# Mutating a minibinder against a molybdopterin synthase sulfur carrier subunit

An arginine on a target loop marks this binding site, beside a largely hydrophobic stretch of β-sheet. The target is the molybdopterin synthase sulfur carrier subunit from Planctomycetota, or possibly one domain of it, and the binder is a helical protein of 68 residues. All structures and binding effects described here are computed rather than measured.

Target sequence: MNIRVIISGRHYDQLGHVPGELSLEEGASVDEALGVIQAALPEGNRLPPSCLVAVSGQHLGTLASHQERTLTEGDELVVIAPVAGG

Starting binder: SEEEKLEELLSALELFVEDVKKNPDEYSREEKEKTLEQFRRLLLRAARKVGEMEEVERILERARREIL

Modelled complex:
């Protein structure tokens, strides 16, 4: 199944070798998709644990602590990277 | 709680707005619009659950004026 991925926040394209779509096994979870996204980041880059995580408009929590959910074809996984001042 | 979820989203929006204002060269217009749209979708859904739609809409409009 395919889902869309949106990473928003400061310099999101500099974080991203993450494609805008992921191909996952049927029944994949949000955690599985996040794992793929984290693995695609350049070495030395990590999404902060305080990133907001949402699926198809439903806010699930943060990267560090969110409600788990099964993904379906056409879902949209959104990660909003918070910024520290500076 | 639903109130806590709304507060988390509002705090994140405030931090984003402040970072854009302090670092305008770090954001394209497209990045600002995209991020605000994601915040808008999440905030309005959360605000509906707790009955704060008007206040959240005002907050979103103010944020947009300040960074766009």
């Amino acid at each position: 199944m395919n889902i869309r991925v949106i990473i928003s926040g400061r310099h999101y394209d500099q974080l991203g070798h993450v494609p805008g779509e992921l191909s996952l096994e049927e029944g994949a979870s949000v955690d599985e998709a996040l794992g793929v996204i984290q693995a695609a980041l350049p070495e030395g880059n990590r999404l902060p644990p305080s990133c907001l995580v949402a699926v198809s408009g439903q806010h699930l929590g943060t990267l560090a602590s969110h409600q788990e959910r099964t993904l379906t074809e056409g879902d949209e996984l959104v990660v909003i990277a918070p910024v520290a001042g500076g | 709680s639903e109130e806590e979820k709304l507060e988390e989203l509002l705090s994140a929006l405030e931090l984003f707005v402040e970072d854009v204002k302090k670092n305008p060269d770090e954001y394209s217009r497209e990045e600002k619009e995209k991020t605000l749209e994601q915040f808008r979708r999440l905030l309005l859904r959360a605000a509906r659950k707790v009955g704060e739609m008007e206040e959240v809409e005002r907050i979103l409009e103010r944020a947009r004026r300040e960074i766009l």

Initially, binder Asp19, Glu26 and Tyr27 gather around that arginine, target Arg10. Binder helix 1 meets target Leu52 and His59, while helix 2 covers target Ile6, Ala54, Val78 and Ile80. Each candidate is made from, and compared with, the best design so far, called the parent.

## 1. Glu26→Arg

According to the prediction, the Glu26→Arg candidate binds the target worse than the parent. The loop glutamate rests against target Arg10, whereas the mutant cannot be placed reliably. Repulsion between the two arginines is a plausible cause, and Glu26 stays.

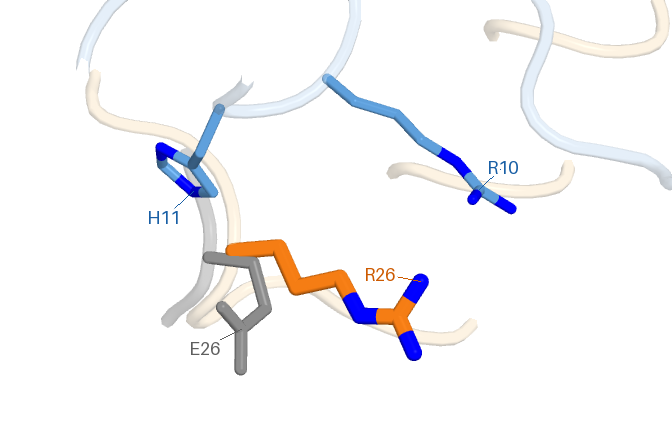
Glu26→Arg near target Arg10 and His11, with the old side chain gray, the new one orange and target residues blue. Only one of the repeated predictions is pictured each time, with dashes for its possible hydrogen bonds; the text counts only contacts that most of the models share.

## 2. Arg45→Asn

The Arg45→Asn candidate's predicted affinity increases. On helix 2, arginine simply lies against target Gly57, but asparagine hydrogen-bonds to its backbone. A short amide probably suits the main chain that glycine leaves accessible. This candidate becomes the parent.

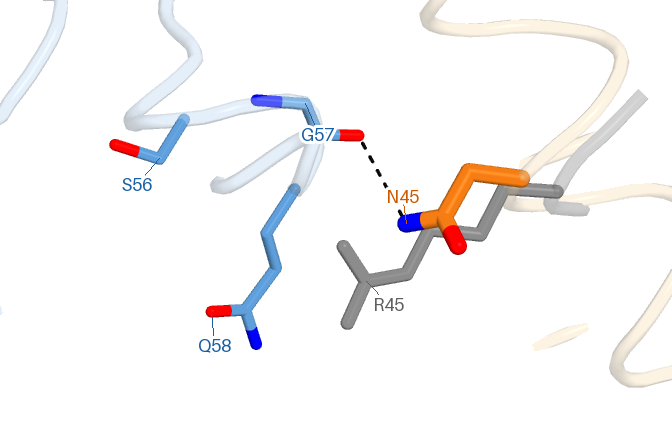
Arg45→Asn beside target Ser56, Gly57 and Gln58.

## 3. Lys5→Leu

Within the binder, Lys5→Leu leaves computed affinity about the same. Both side chains reach target His59 from helix 1, but leucine gives up a hydrogen bond to target Gln67. That bond appears dispensable, though removing it brings no advantage, and Lys5 stays.

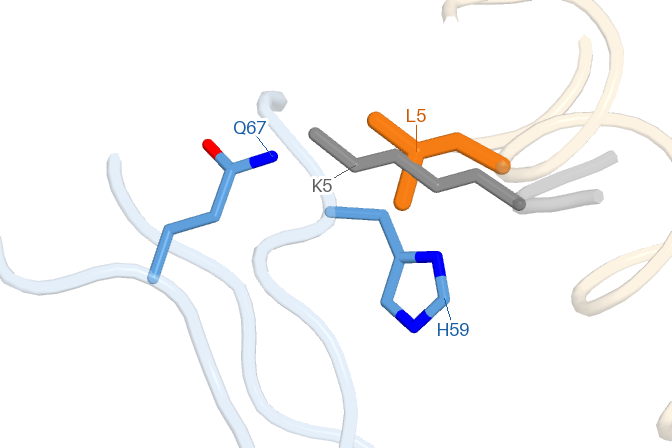
Lys5→Leu with target His59 and Gln67.

## 4. Leu9→Glu and Leu42→Ile

The candidate carrying Leu9→Glu and Leu42→Ile is predicted to bind worse than the parent. Glu9 on helix 1 gains a hydrogen bond to target His59 as binder Glu8 loses its own, suggesting an exchange with little net benefit. On helix 2, Ile42 keeps target Ala54 but loses Gly57, and binder Thr35 no longer bonds to the target Gly9 backbone. Either mutation could be responsible, and neither is kept.

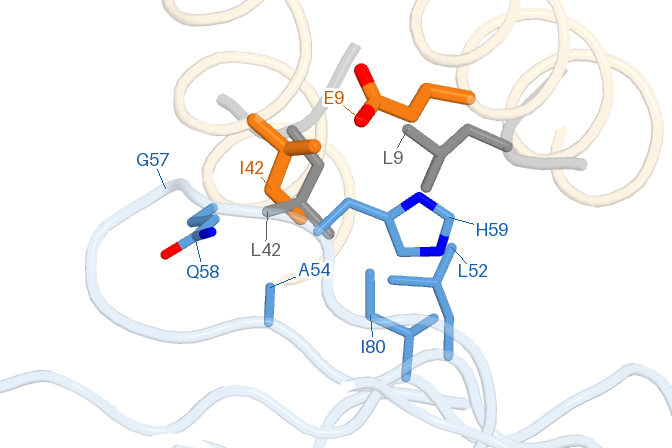
Leu9→Glu and Leu42→Ile around target Ala54, Gly57 and His59.

## 5. Phe16→Trp

The Phe16→Trp candidate's modelled affinity rises. Phenylalanine at this helix 1 position has no consistent partner, whereas the larger indole reaches target Pro82, and proline rings pair well with aromatic faces. Binder Ala12 also gains contact with Pro82, and binder Lys34 with target Tyr12. Trp16 is carried forward.

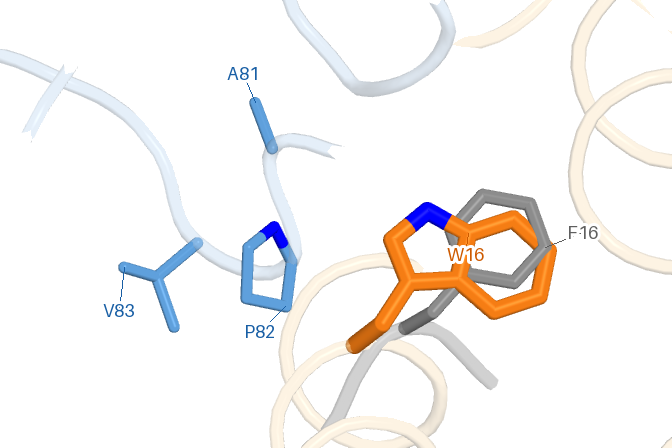
Phe16→Trp beside target Ala81, Pro82 and Val83.

## 6. Trp16→Phe, Asn23→Glu and Gln38→Asn

Together, Trp16→Phe, Asn23→Glu and Gln38→Asn decrease predicted affinity. Glu23 in the binder loop forms a salt bridge with target Arg10, but binder positions 12 and 16 lose target Pro82. On helix 2, the shorter Asn38 loses target Ile6 and hydrogen-bonds to Ser8, while binder Thr35 loses its bond to that serine. The lost packing may outweigh the new charge pair, and the parent stands.

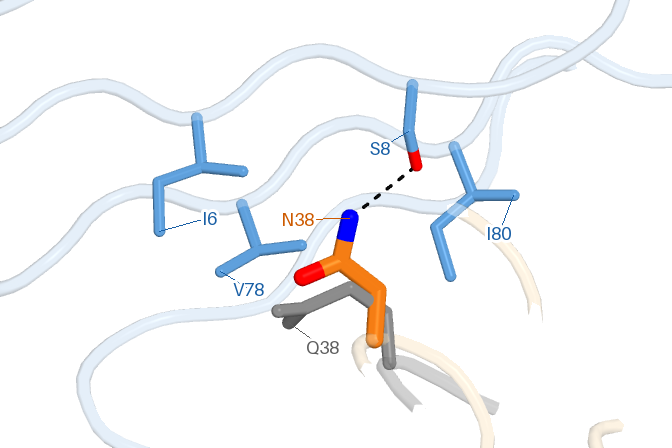
Gln38→Asn among target Ile6, Ser8, Val78 and Ile80.

## 7. Lys5→Leu, Ala12→Glu and Glu26→His

With Lys5→Leu, Ala12→Glu and Glu26→His, the candidate is predicted to bind far worse than the parent. No dependable binding arrangement emerges. Ala12 on helix 1 faces target Leu52 and Pro82, where a larger, charged group would probably fit poorly. Removing the glutamate beside target Arg10 may also hurt. All three mutations are discarded.

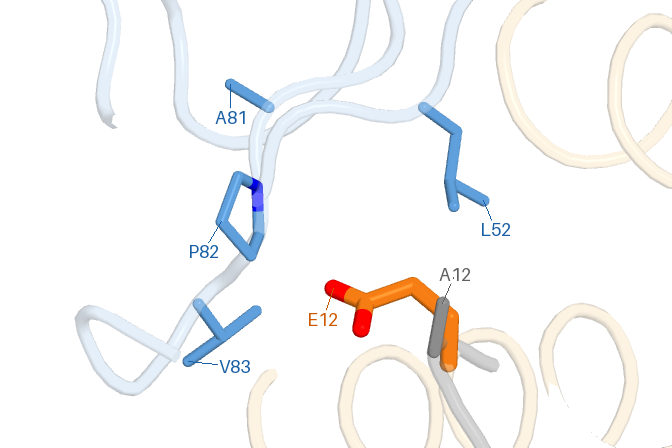
Ala12→Glu near target Leu52, Ala81, Pro82 and Val83.

## 8. Lys49→Tyr

The Lys49→Tyr candidate's computed affinity is essentially maintained. This helix 2 lysine only grazes target Gln58, and tyrosine finds no lasting partner, so the position seems peripheral. Binder Lys34 loses its packing against target Tyr12 without evident cost. Lys49 remains.

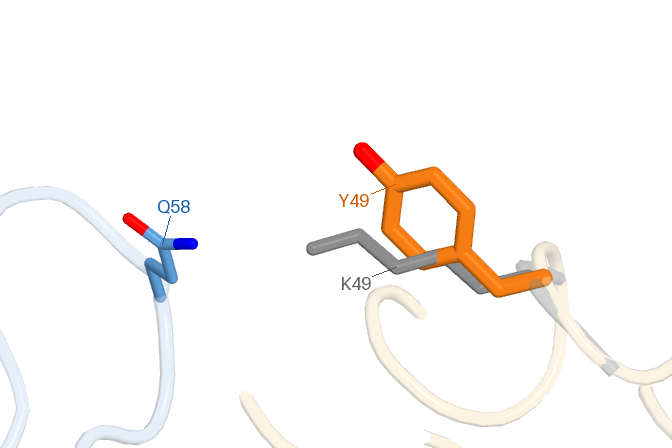
Lys49→Tyr with target Gln58.

## 9. Glu8→Trp and Ala12→Asp

In helix 1, Glu8→Trp and Ala12→Asp sharply decrease predicted affinity. The mutant's placement is uncertain, so only the parent's contacts offer clues. There, Glu8 hydrogen-bonds to target His59 and lies against Gly61 and Thr62. Tryptophan may crowd that spot, while Asp12 would bring charge to nonpolar target Leu52 and Pro82. Neither is retained.

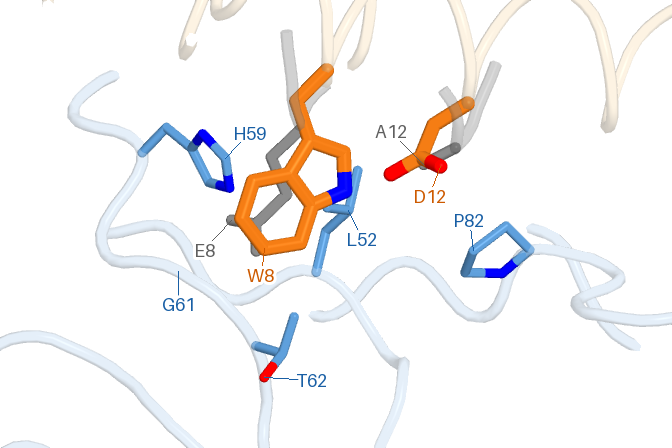
Glu8→Trp and Ala12→Asp with target Leu52, His59, Gly61, Thr62 and Pro82.

## 10. Gln38→Leu

According to the prediction, the Gln38→Leu candidate binds better than the parent. Leucine touches the same target residues as glutamine, Ile6, Val78 and Ile80, presumably without the cost of burying a polar amide. Elsewhere, binder Glu26 and Glu31 gain hydrogen bonds to target His11 and Gln14, respectively, while binder Lys34 loses its packing on target Tyr12 and binder Thr35 its bond to target Gly9. Leu38 joins the parent.

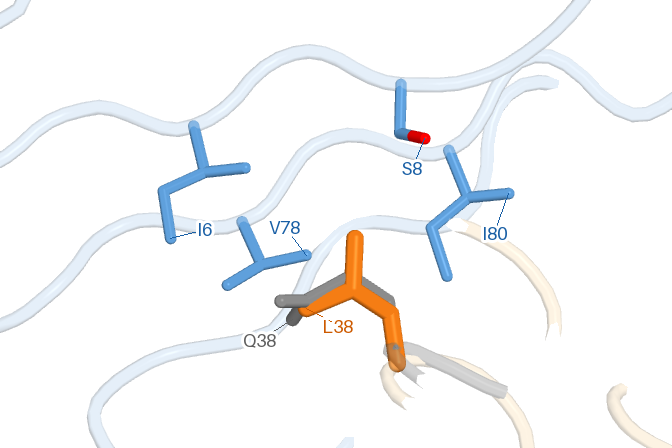
Gln38→Leu among target Ile6, Ser8, Val78 and Ile80.

## 11. Leu38→Asn, Asn45→Arg and Glu52→Met

With Leu38→Asn, Asn45→Arg and Glu52→Met, the candidate's modelled affinity falls steeply. Asn38 bonds to target Ser8 but abandons Ile6 and Val78. Arg45 bonds to the backbone of target Ser56 instead of Gly57. Position 52 on helix 3 has no stable contact in either form. Removing two previously favorable residues probably explains the decline, and the parent is retained.

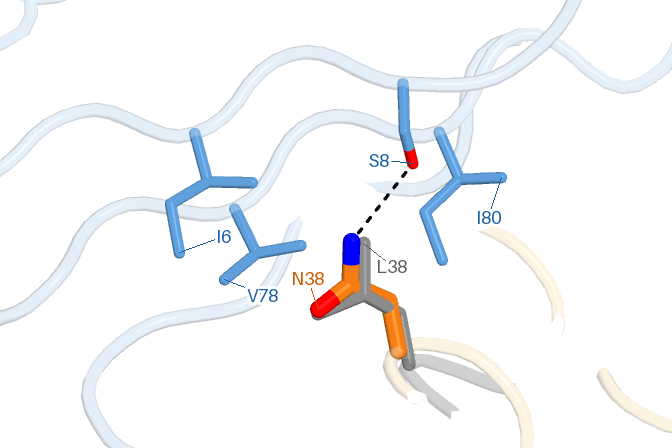
Leu38→Asn with target Ile6, Ser8, Val78 and Ile80.

## 12. Lys5→Leu

In the Leu38 parent, Lys5→Leu does not appreciably alter predicted affinity. Leu5 stays against target His59 and bonds to it through the backbone, while the bond to target Gln67 disappears. Binder Leu15 gains contact with target Val83, and the recently acquired bonds to target His11 and Gln14 vanish. These shifts may offset one another, and lysine is kept.

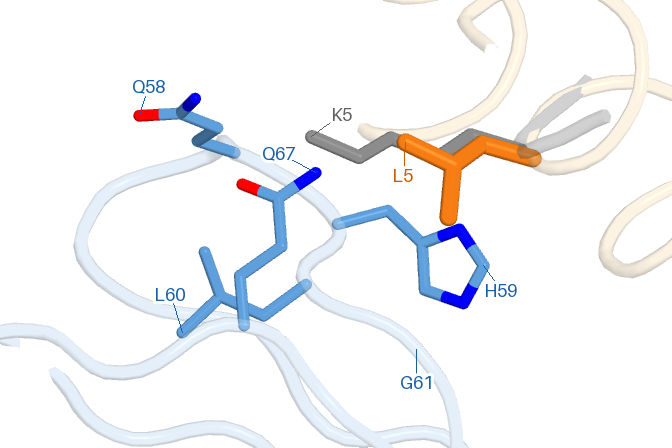
Lys5→Leu near target His59, Leu60 and Gln67.

## 13. Tyr27→Leu

The Tyr27→Leu candidate is expected to bind about as well as the parent. This loop position trades packing against target Arg10 for His11. Binder Thr35 regains its bond to target Gly9, while binder Glu26 and Glu31 lose theirs to target His11 and Gln14. The aromatic ring seems inessential, but Tyr27 stays.

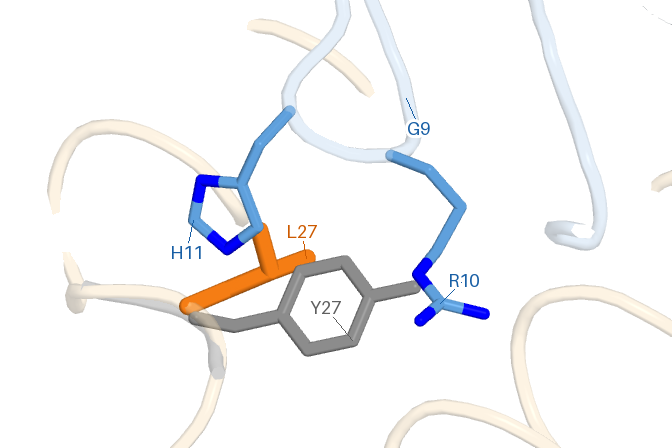
Tyr27→Leu beside target Gly9, Arg10 and His11.

## 14. Leu15→Arg, Glu31→Ala and Thr35→Ile

With Leu15→Arg, Glu31→Ala and Thr35→Ile, computed affinity decreases greatly. On helix 2, Ala31 removes a like charge near target Asp13 but forfeits hydrogen bonds to Gln14 and the His11 backbone, and Ile35 cannot replace threonine's bond to target Ser8. On helix 1, Arg15 only skims the target, as leucine does, yet binder Ala12 and Trp16 both lose target Pro82. These losses may add up, and the set is dropped.

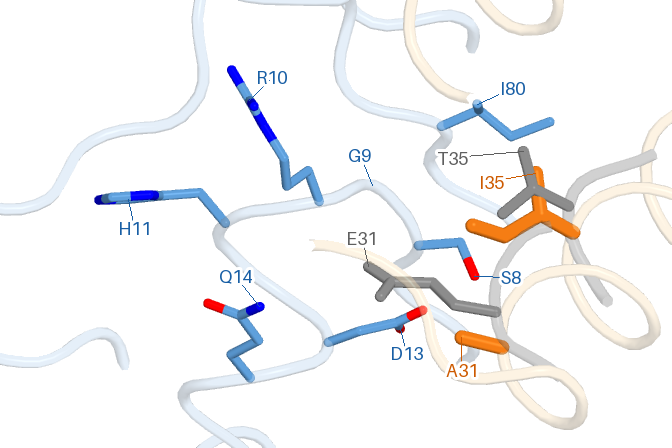
Glu31→Ala and Thr35→Ile near target Ser8, His11, Asp13 and Gln14.

## 15. Ala12→Thr, Lys34→Tyr and Leu42→Thr

Combining Ala12→Thr, Lys34→Tyr and Leu42→Thr strongly lowers predicted affinity. Thr12 still touches target Leu52 and Pro82. On helix 2, Tyr34 exchanges a salt bridge to target Asp13 for contact with Ile6, and Thr42 leaves target Ala54 and Gly57 for His59. Lost charge pairing and poorer hydrophobic coverage are both plausible causes. The parent is unchanged.

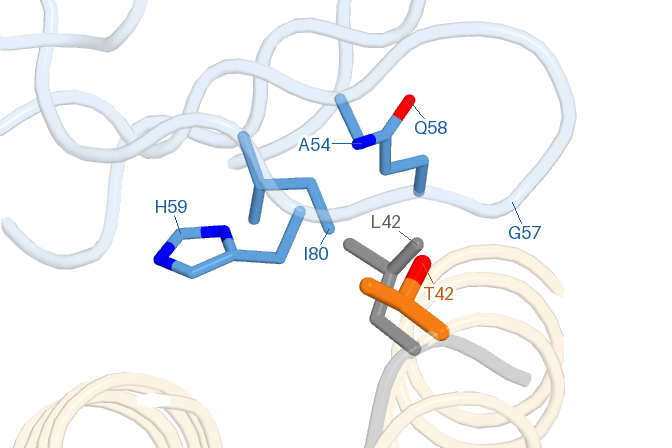
Leu42→Thr with target Ala54, Gly57 and His59.

## 16. Lys5→Arg, Leu15→Ser and Lys49→Arg

The candidate bearing Lys5→Arg, Leu15→Ser and Lys49→Arg is predicted to bind far worse than the parent. Arg5 rests on target Gln67 without lysine's hydrogen bond or His59 contact, while positions 15 and 49 remain marginal. As in candidate 14, replacing Leu15 coincides with binder Ala12 and Trp16 losing target Pro82. Leu15 may support that packing indirectly, although neither candidate isolates it. None of these mutations is kept.

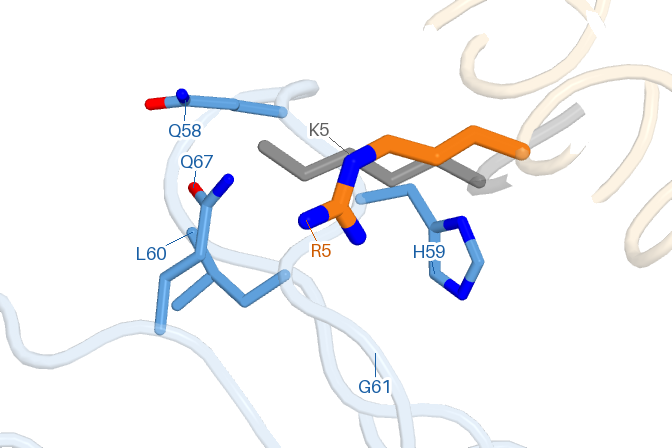
Lys5→Arg near target His59 and Gln67.

## 17. Ala12→Gly, Asn23→Glu and Val56→Ala

With Ala12→Gly, Asn23→Glu and Val56→Ala, modelled affinity increases. Gly12 loosens contact with target Leu52 and Pro82, Glu23 turns simple packing on target Arg10 into a salt bridge, and position 56 on helix 3 remains without a regular partner. Binder Thr35 also recovers its bond to target Gly9. The salt bridge may help, but it also occurs in the unfavorable candidate 6 and cannot be credited alone. All three mutations are carried forward.

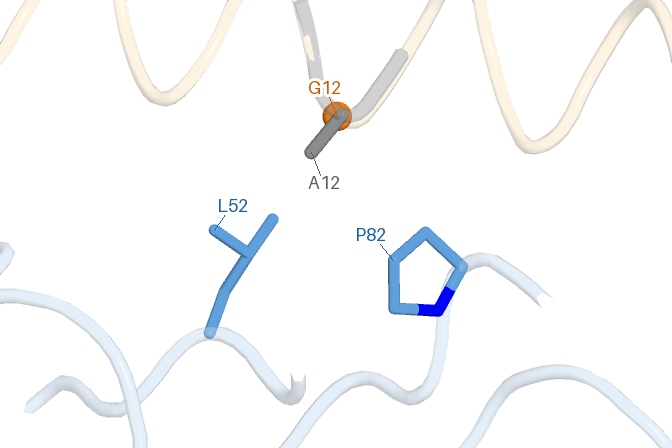
Ala12→Gly beside target Leu52 and Pro82.

## 18. Glu3→Met and Arg41→Thr

Within the binder, Glu3→Met and Arg41→Thr increase predicted affinity. Position 3 on helix 1 has no persistent target contact before or after. On helix 2, Thr41 gives up a salt bridge to target Glu76 and merely brushes Gly57. Although binder Glu26 regains packing on target Arg10, the contacts do not readily explain the gain. This candidate becomes the parent.

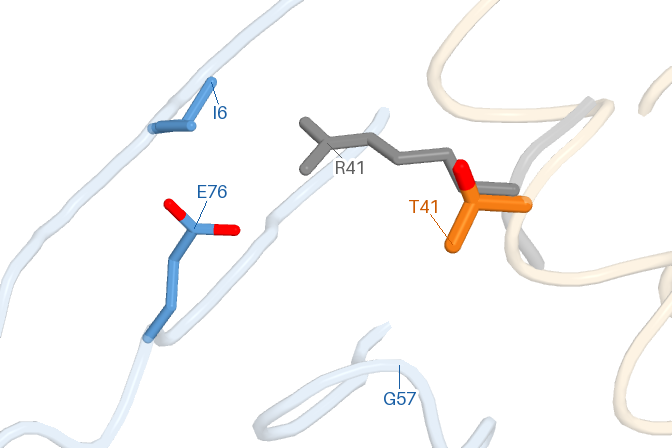
Arg41→Thr with target Ile6, Gly57 and Glu76.

## 19. Lys5→Leu

In this background, the Lys5→Leu candidate is predicted to bind much like the parent. Leucine again keeps target His59 and loses Gln67, and binder Lys34 loses both its hydrogen bond and its packing with target Tyr12. The lost contacts appear to matter little here, and the mutation is not adopted.

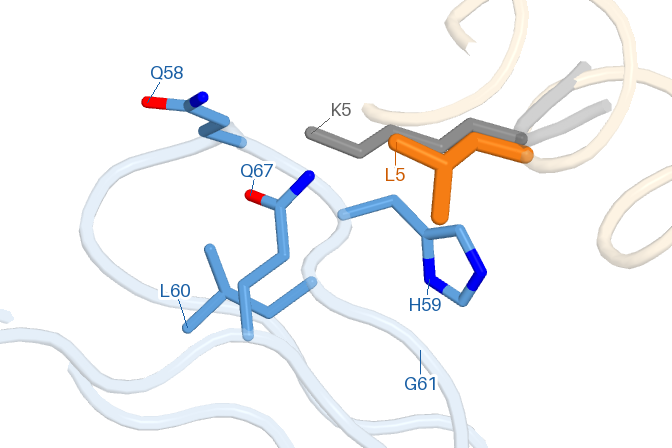
Lys5→Leu alongside target Gln58, His59 and Gln67.

## The final design and what the target favors

Candidate 18 is the best overall, with predicted binding far better than that of the starting design. It carries Glu3→Met, Ala12→Gly, Phe16→Trp, Asn23→Glu, Gln38→Leu, Arg41→Thr, Arg45→Asn and Val56→Ala.

Final binder: SEMEKLEELLSGLELWVEDVKKEPDEYSREEKEKTLELFRTLLLNAARKVGEMEEAERILERARREIL

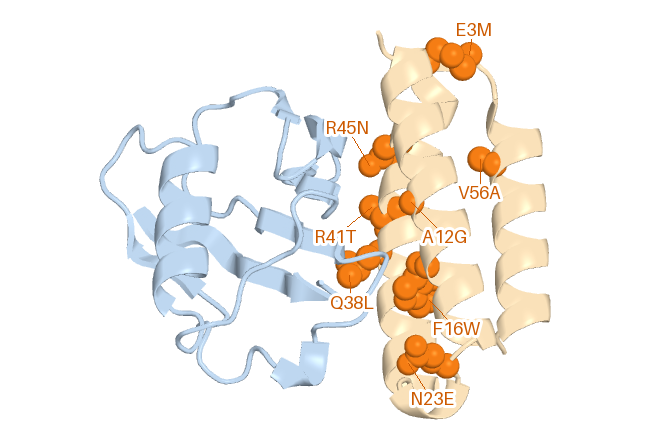
The final complex, with the target pale blue, the binder pale orange and side chains that differ from the start as orange spheres.

The predictions favor a hydrophobic face on binder helix 2, with Leu38 on target Ile6 and Val78, Phe39 on target Leu52 and Ile80, and Leu42 on target Ala54 and Gly57. Short polar side chains flank it: Thr35 bonds to target Ser8 and Gly9, and Asn45 to the target Gly57 backbone. On helix 1, the large aromatic Trp16 reaches target Pro82, while binder Lys5, Glu8 and Leu9 surround target His59. The acidic binder residues Asp19, Glu23 and Glu26 complement target Arg10. Support is clearest for Trp16, Leu38 and Asn45, each favorable as a single mutation, whereas positions 5 and 27 tolerate leucine and position 49 tolerates tyrosine.

The predictions disfavor arginine at binder position 26. Less directly, because the evidence comes from combined mutations, they argue against side chains larger than alanine at position 12, short polar residues at 38 and 42, replacing Leu15, and stripping the hydrogen-bonding groups from positions 8, 31 and 35.